# Designing a minibinder against a heavy-metal-associated domain

How does a small protein hold a surface that offers so little to grip? This site, on a heavy-metal-associated domain-containing protein from Anaerotignum lactatifermentans, combines a helix rich in small residues, a short stretch of strand and a loop bearing leucines. Acidic and basic side chains lie among them, so a binder has to match shape and charge at once.

The target, possibly one domain of the full protein: MKEMTISLKGLTCANCAGKIEKAVGEMPETKEAEINLLKQEMRLVPVAEADRTKLLEKVTETVHKYESDVEVSLVEKKKPQGEMTIS

The starting binder, 90 residues long: SSEIFKLVKQFAEKLKETKNSEAFNTIVDFFKKNFPGATPSKDDDGSGLIKYENDDYTVGAQYNKMRAKVLLYAEDADGDEETITAKLPS

Predicted complex (target, then binder):
């Protein structure tokens, strides 16, 4: 149940972010969802049995309901810089 | 620096006693006092965002009116970051 970081390139509307955050957080596949507009990223904690590829597709559809021009992609940055850089 | 993270944490404590109806004005006042040149952006529903950036740090606040929620964010030049979410009293 590792968290997913999802890039939301182009999302700038705080109202829209709140609606998306609520909709994603209500999915049965999702334990937590939080959008940081300052980073243009969503932090998503899926349930243990969730299919990450299908969940990303559901999230993408949900984001596009509110903001069709936002580019949505999974970010694989589980501490690669923090672990591989000088401590 | 630790100074920016301390300041953001202190403001988060103030937000716990800030009514939702006063929240965005409180955030803007805080940012204008501590980060000259910060420019707020407000949505039609009263939600909003404010950001300030210089060579030493980035700091910002994301306010959602309907959820009565503020996200505070800071990142220093070393890449250390802090995110604090505050739920506002009604």
């Amino acid at each position: 149940m590792k968290e997913m970081t999802i890039s939301l390139k182009g999302l700038t509307c705080a109202n829209c972010a709140g609606k998306i955050e609520k909709a994603v957080g209500e999915m049965p596949e999702t334990k937590e969802a939080e959008i940081n507009l300052l980073k243009q990223e969503m932090r998503l904690v899926p349930v243990a049995e969730a299919d990450r590829t299908k969940l990303l597709e559901k999230v993408t559809e949900t984001v596009h309901k509110y903001e069709s021009d936002v580019e949505v992609s999974l970010v694989e940055k589980k501490k690669p810089q923090g672990e591989m850089t000088i401590s | 620096s630790s100074e920016i993270f301390k300041l953001v944490k202190q403001f988060a404590e103030k937000l716990k006693e800030t009514k939702n109806s006063e929240a965005f004005n409180t955030i803007v006042d805080f940012f204008k006092k501590n980060f000259p040149g910060a420019t707020p952006s407000k949505d039609d529903d009263g939600s909003g965002l404010i950001k300030y950036e210089n060579d030493d740090y980035t700091v910002g606040a994301q306010y959602n009116k309907m959820r009565a929620k503020v996200l505070l964010y800071a990142e220093d030049a070393d890449g250390d970051e802090e995110t604090i979410t505050a739920k506002l009293p009604s």

Every structure here is computed, and every effect reflects how a predicted interface is rated, with nothing measured. Each round makes one or more swaps in the incumbent, the best design so far.

## 1. K69→I

What happens if a lysine on the binder's fourth strand becomes isoleucine? With K69→I, the modelled interaction gets much weaker. K69 forms a salt bridge with the target's E21, whereas isoleucine finds no lasting partner. The binder's S47 and N64 also lose contacts with the target's helix. The missing charge pair is a likely cause, and the starting design remains the incumbent.

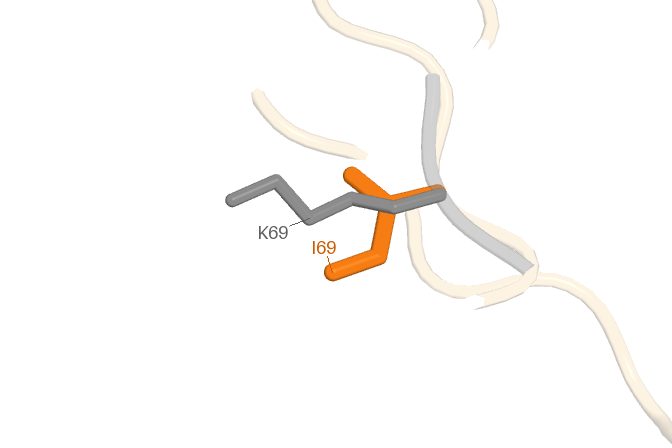
K69→I, with the old binder laid onto the new pose, the old side chain gray and the new one orange; target residues, blue in other close-ups, are too distant to be drawn. Here and below, any dashes link polar atoms that lie close in one sampled model; the text follows the consensus of the predictions, so the two can differ.

## 2. E81→W

Can a large ring replace a charge on the fifth strand? E81→W is predicted to be deleterious. The binder's glutamate pairs with the target's K39, while tryptophan rests against the target's K39 and Q81. The added surface apparently does not repay the lost salt bridge.

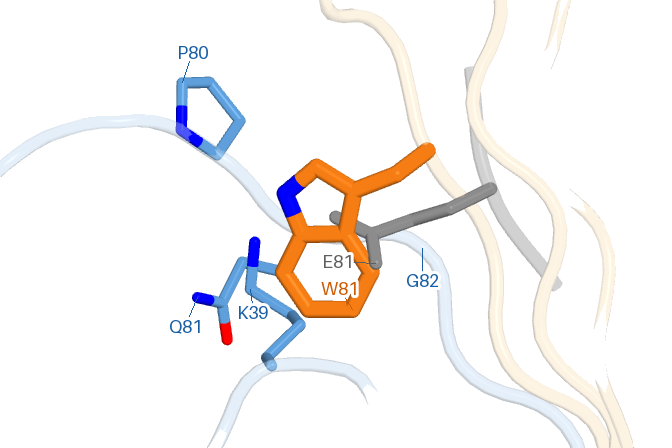
E81→W beside the target's K39, P80, Q81 and G82.

## 3. S47→H

How does histidine fare in place of a serine on the second strand? S47→H comes out far behind in the prediction. Serine nestles against the target's A14 and N15. The variant cannot be placed reliably on the target, so its contacts are unknown, though crowding by the larger side chain is a reasonable guess.

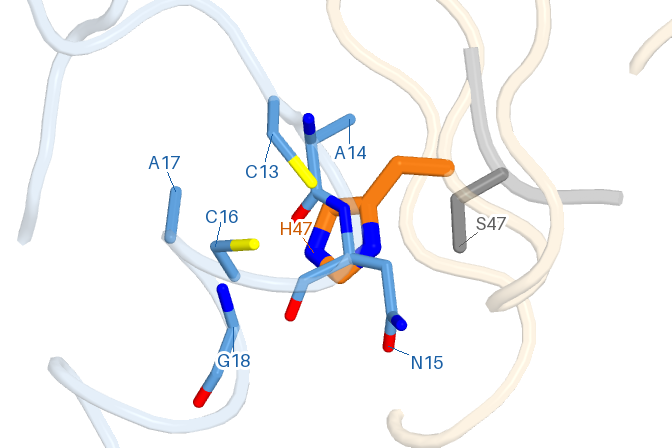
S47→H laid onto the earlier design's pose, with the target's C13 through G18.

## 4. Y63→N

Does the third strand need its tyrosine? Y63→N is predicted to be neutral. Either residue only grazes the target's A14, which suggests that the ring adds little to the interface. Nearby contacts shift without net effect, and the swap is not kept.

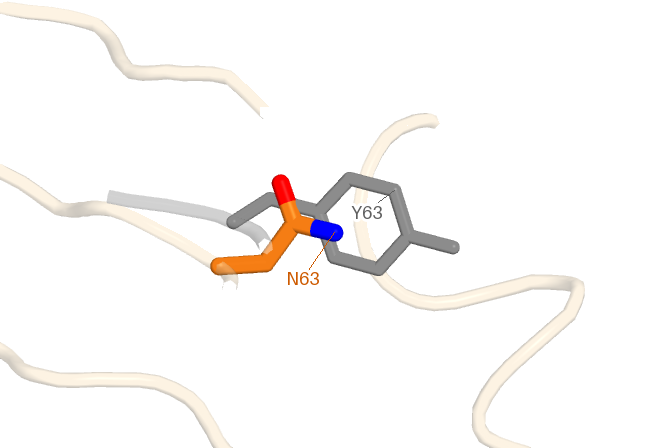
Y63→N, with no target residue near enough to draw.

## 5. T83→R

What does an added positive charge do on the fifth strand? T83→R makes the modelled interaction weaker. Threonine lightly brushes the target's E34 and N36, but arginine ends up near the target's own R43. Repulsion between like charges probably accounts for the decline.

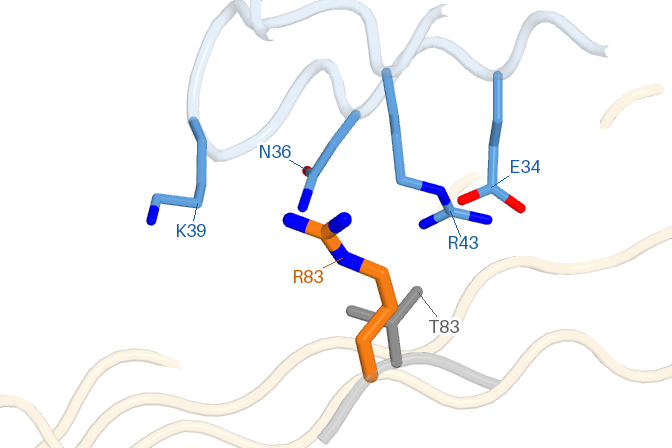
T83→R with the target's E34, N36, K39 and R43.

## 6. T58→L and D80→N

What comes of pairing T58→L on the third strand with D80→N on the fifth? The pair comes out ahead in the prediction, and both swaps enter the incumbent. Neither original residue holds a steady contact. Afterwards, L58 just reaches the target's L38, and N80 still has no partner. These contacts do not explain the gain, and neither swap can be credited alone.

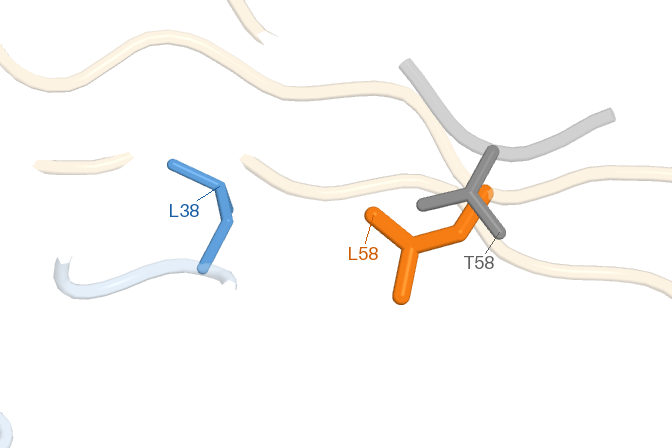
T58→L near the target's L38.

## 7. L71→Y

Would tyrosine serve in place of leucine on the fourth strand? L71→Y is predicted to be very harmful. Leucine lies against the target's E34 and N36. Tyrosine still touches E34 and hydrogen bonds to the target's E21, but the binder loses both the K69 salt bridge to E21 and the T85 hydrogen bond to E34. The new bond seems to displace more valuable ones.

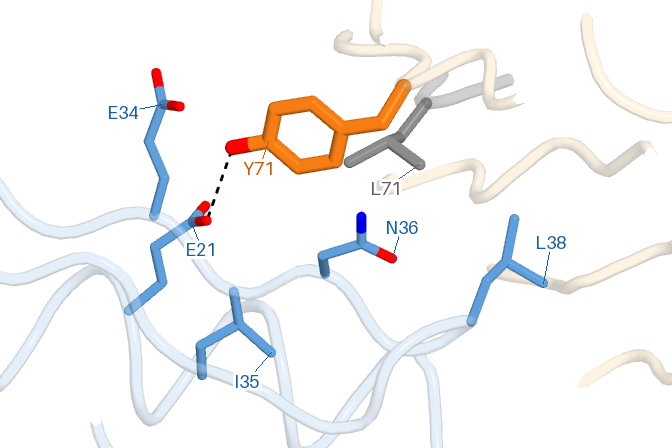
L71→Y among the target's E21, E34, I35, N36 and L38.

## 8. S47→N and K69→H

What if polar residues are traded for other polar residues, S47→N on the second strand and K69→H on the fourth? The modelled interaction gets far weaker. No dependable pose emerges to compare with serine's fit at the target's A14 and N15 or lysine's bridge to its E21. Asparagine is bulkier than serine, and histidine is shorter than lysine and mostly uncharged, so either could be responsible.

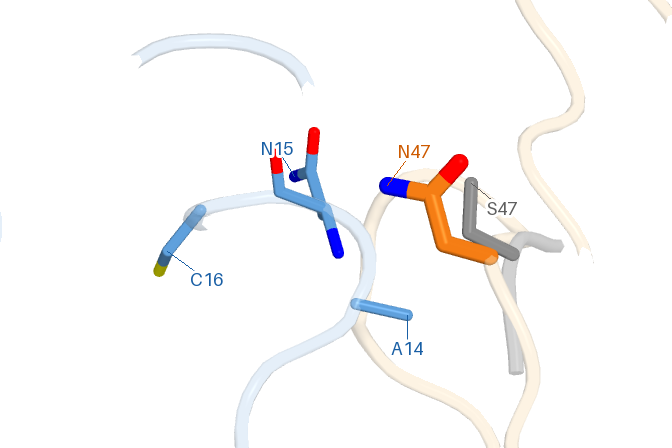
S47→N laid onto the earlier design's pose, beside the target's A14, N15 and C16.

## 9. L49→D and Y73→K

How are new charges received on the second and fourth strands? Together, L49→D and Y73→K are predicted to be strongly deleterious. In the incumbent, L49 meets the target's L37 and L38, and Y73 covers its L38 and K39. The variant's placement is uncertain. Charged groups are costly to bury against leucines, a plausible reason, although the swaps are not tested separately.

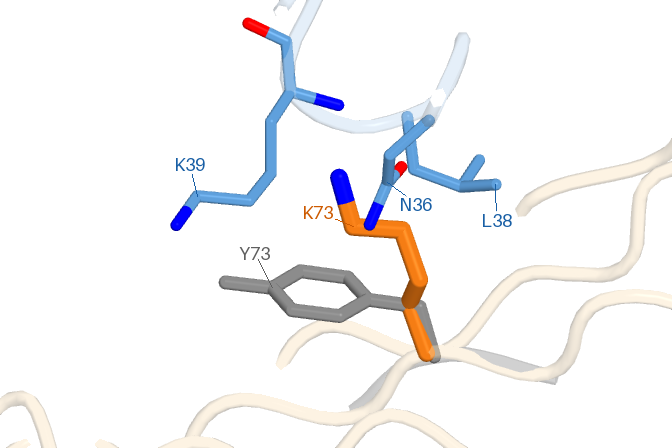
Y73→K laid onto the earlier design's pose, with the target's N36, L38 and K39.

## 10. D43→E

Does one extra methylene on the first strand matter? D43→E is predicted to be beneficial and joins the incumbent. Aspartate hydrogen bonds to the backbone of the target's A14 and N15 and leans on N15. Glutamate keeps those bonds while settling against the target's C13 and A14. Its longer reach may allow a better fit with the same charge.

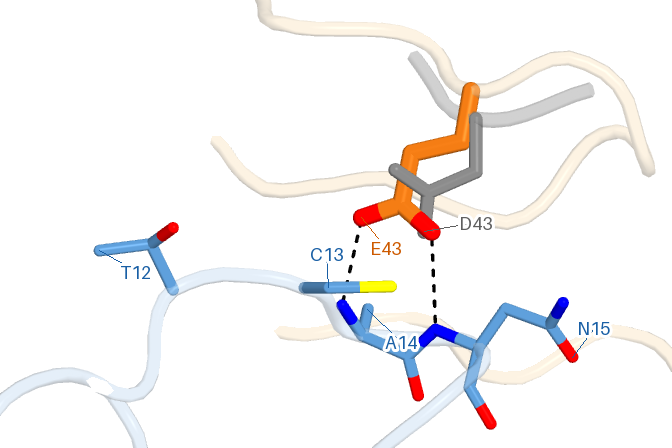
D43→E with the target's T12, C13, A14 and N15.

## 11. L71→H and Y73→L

Can the fourth strand take L71→H together with Y73→L? This variant falls far behind in the prediction. The original side chains span the target's E34, N36, L38 and K39, and their replacements yield no trustworthy arrangement of the complex. A polar ring at 71 or reduced coverage at 73 might each disturb that fit.

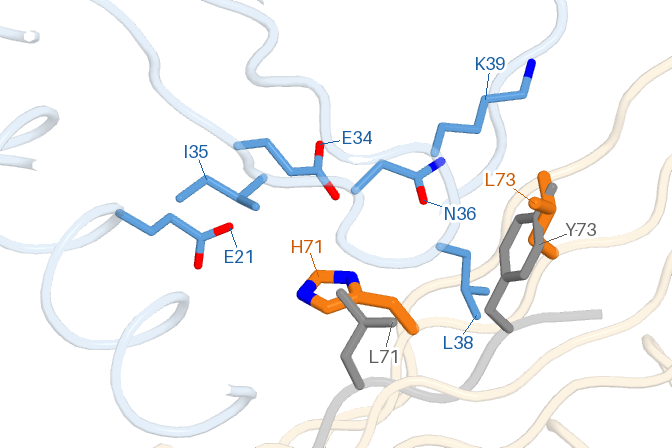
L71→H and Y73→L with the target's E21, E34, I35, N36, L38 and K39.

## 12. N64→M

What follows when an asparagine on the third strand becomes methionine? With N64→M the modelled interaction gets stronger, and the swap is carried forward. Asparagine hydrogen bonds to the backbone of the target's A14. Methionine instead lies along the target's A17, G18 and E21, and the binder's M66 gains contact with G18. Alanine and glycine leave a shallow patch on the helix that a flexible, nonpolar chain plausibly covers well.

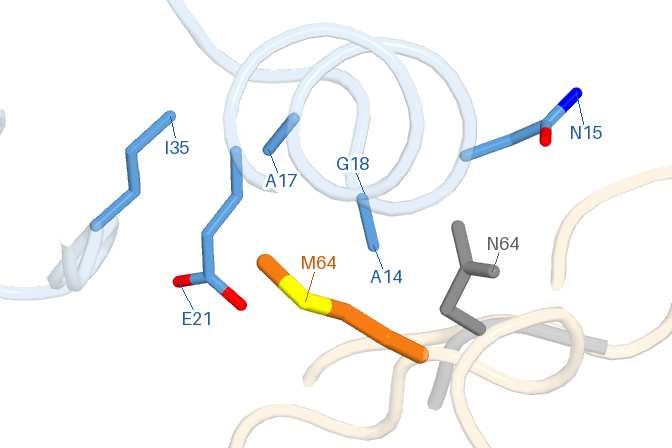
N64→M with the target's A14, N15, A17, G18, E21 and I35.

## 13. S41→K

Does a longer side chain on the first strand change anything? S41→K is predicted to be harmless but no help, so the incumbent stays. Serine has no regular partner, while lysine hydrogen bonds to the target's T12. Meanwhile the binder's E43 loses its backbone bonds to the target's A14 and N15, so gain and loss may cancel.

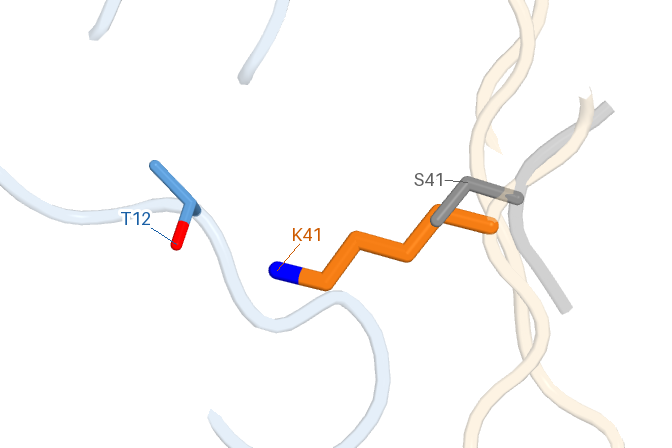
S41→K beside the target's T12.

## 14. S90→P

What about proline at the binder's C-terminus? S90→P comes out level in the prediction and is not retained. Neither residue engages the target from this loop, which probably explains the indifference.

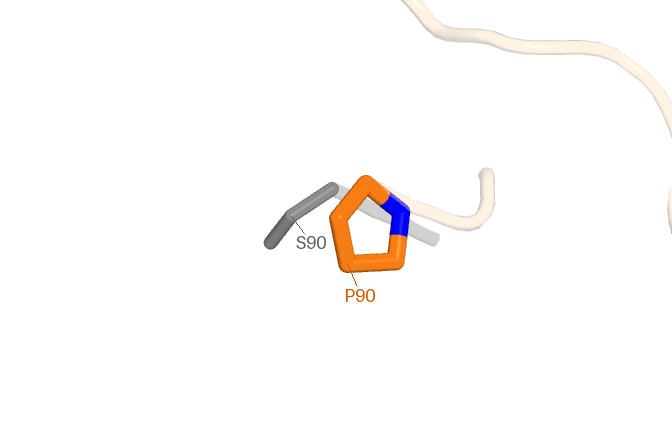
S90→P, with no target residue within drawing distance.

## 15. R67→L and E82→L

How does the binder respond to R67→L in a loop and E82→L on the fifth strand? The modelled interaction is about unchanged, and the incumbent stands. Leucine at 67 preserves arginine's contact with the target's G18, E21 and K22 but gives up its salt bridge to E21. Binder position 82 stays out of the interface.

Elsewhere, the binder's K69 gains a bridge to the target's E34, while its E43 loses its bonds to the target's backbone. Arginine's charge looks dispensable here, though compensation is possible.

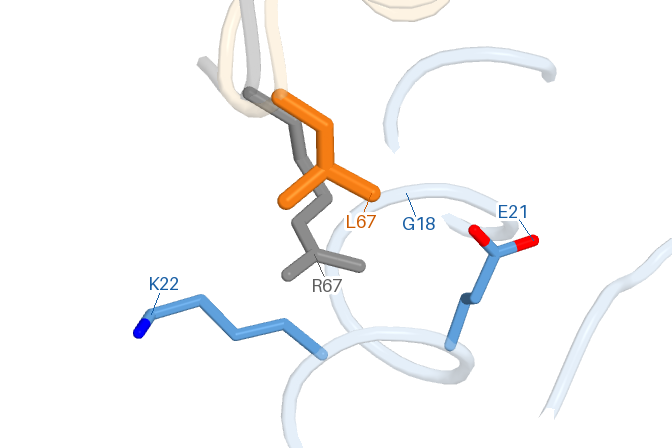
R67→L against the target's G18, E21 and K22.

## 16. S41→K and I84→V

Does S41→K behave differently alongside I84→V on the fifth strand? The combination is predicted to be neutral, and neither swap is kept. This time the lysine merely skims the target's T12, and binder position 84 has no steady contact before or after. Reaching T12 appears to offer little.

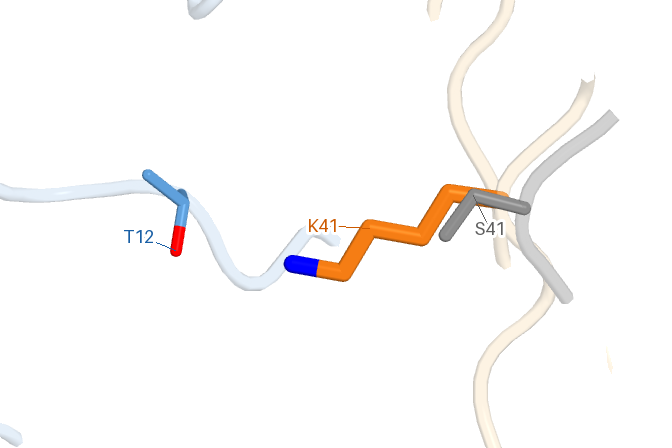
S41→K with the target's T12.

## 17. K9→G and E81→L

What results from K9→G in the first helix with E81→L on the fifth strand? The pair is predicted to be harmful. Binder position 81 exchanges its salt bridge with the target's K39 for contact with the target's G82, and a new bridge from K69 to the target's E34 does not make up the difference. This echoes round 2, but glycine can destabilize a helix even away from the interface, so the cause may be shared.

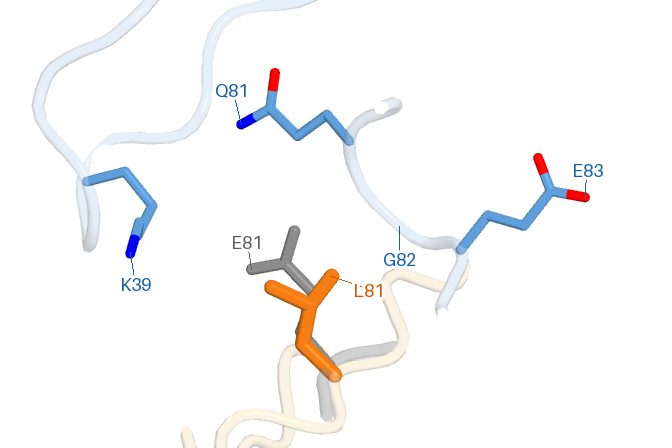
E81→L with the target's K39, Q81, G82 and E83.

## 18. S47→P

Can compact proline stand in for serine on the second strand? S47→P leaves the modelled interaction much weaker. Proline scarcely reaches the target's A14 and N15, and the binder's E43 loses its bonds to their backbone. That loss is tolerated in rounds 13 and 15, so it is unlikely to be the whole reason. Proline's rigid ring and missing amide hydrogen may distort the strand at a close-fitting spot.

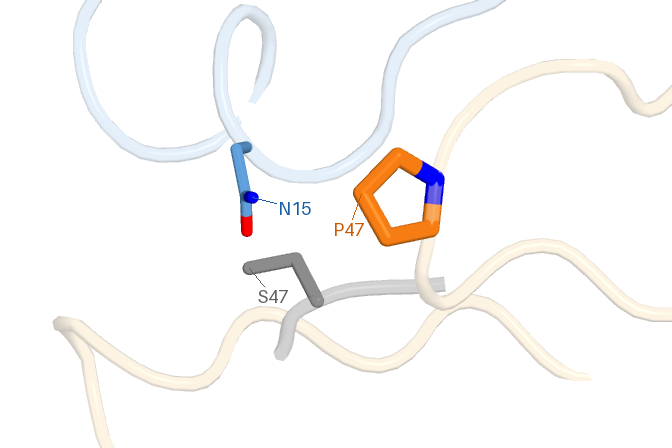
S47→P near the target's N15, with the old binder laid onto the new pose.

## 19. K69→R and E81→Q

How do two conservative swaps fare, K69→R on the fourth strand and E81→Q on the fifth? They come out far behind in the prediction. Arginine keeps lysine's bridge to the target's E21 and adds one to its E34, while glutamine turns the salt bridge with the target's K39 into a hydrogen bond. Losing that charge pair fits earlier rounds, but the contacts do not explain so large a drop, and arginine may contribute.

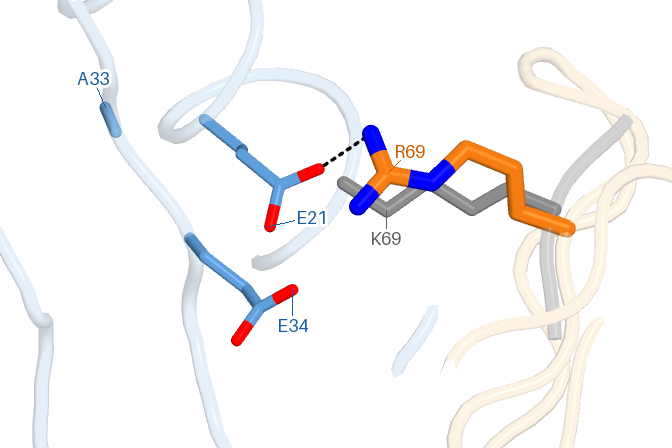
K69→R with the target's E21, A33 and E34.

## What the predictions favor

The best design is the incumbent from round 12. It carries D43→E, T58→L, N64→M and D80→N, and comes out far ahead of the start in the prediction, with a confidently modelled interface.

Its sequence: SSEIFKLVKQFAEKLKETKNSEAFNTIVDFFKKNFPGATPSKEDDGSGLIKYENDDYLVGAQYMKMRAKVLLYAEDADGNEETITAKLPS

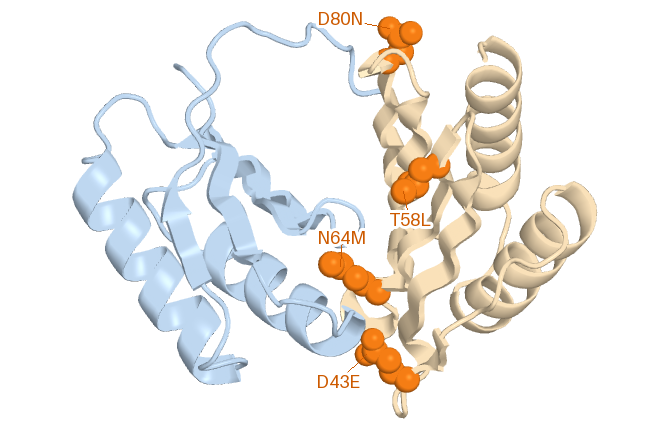
The whole final complex, with the target pale blue, the binder pale orange and side chains that differ from the start shown as orange spheres.

Along the target's helix, the predictions favor glutamate at binder position 43 to meet the backbone of A14 and N15, and a small serine at 47. Methionine at 64 covers the target's A17 and G18, with the binder's M66 and R67 continuing toward K22. Leucine also appears acceptable at 67.

Across the target's strand and adjoining loop, they favor nonpolar or aromatic side chains: the binder's L49 and Y73 around the target's L38, and L71 over its E34 and N36. The binder's Q62 bonds to the backbone of the target's I35 and L37, and T85 to its E34, although neither is tested by a swap. The preferred charge pairs join the binder's K69 to the target's E21 and the binder's E81 to the target's K39.

The predictions argue against bulk or proline at binder position 47, rings at 71, charges placed together at 49 and 73, and a positive charge near the target's R43. They also favor leaving K69 and E81 in place, since every variant that replaces either comes out behind, even when it gains new contacts.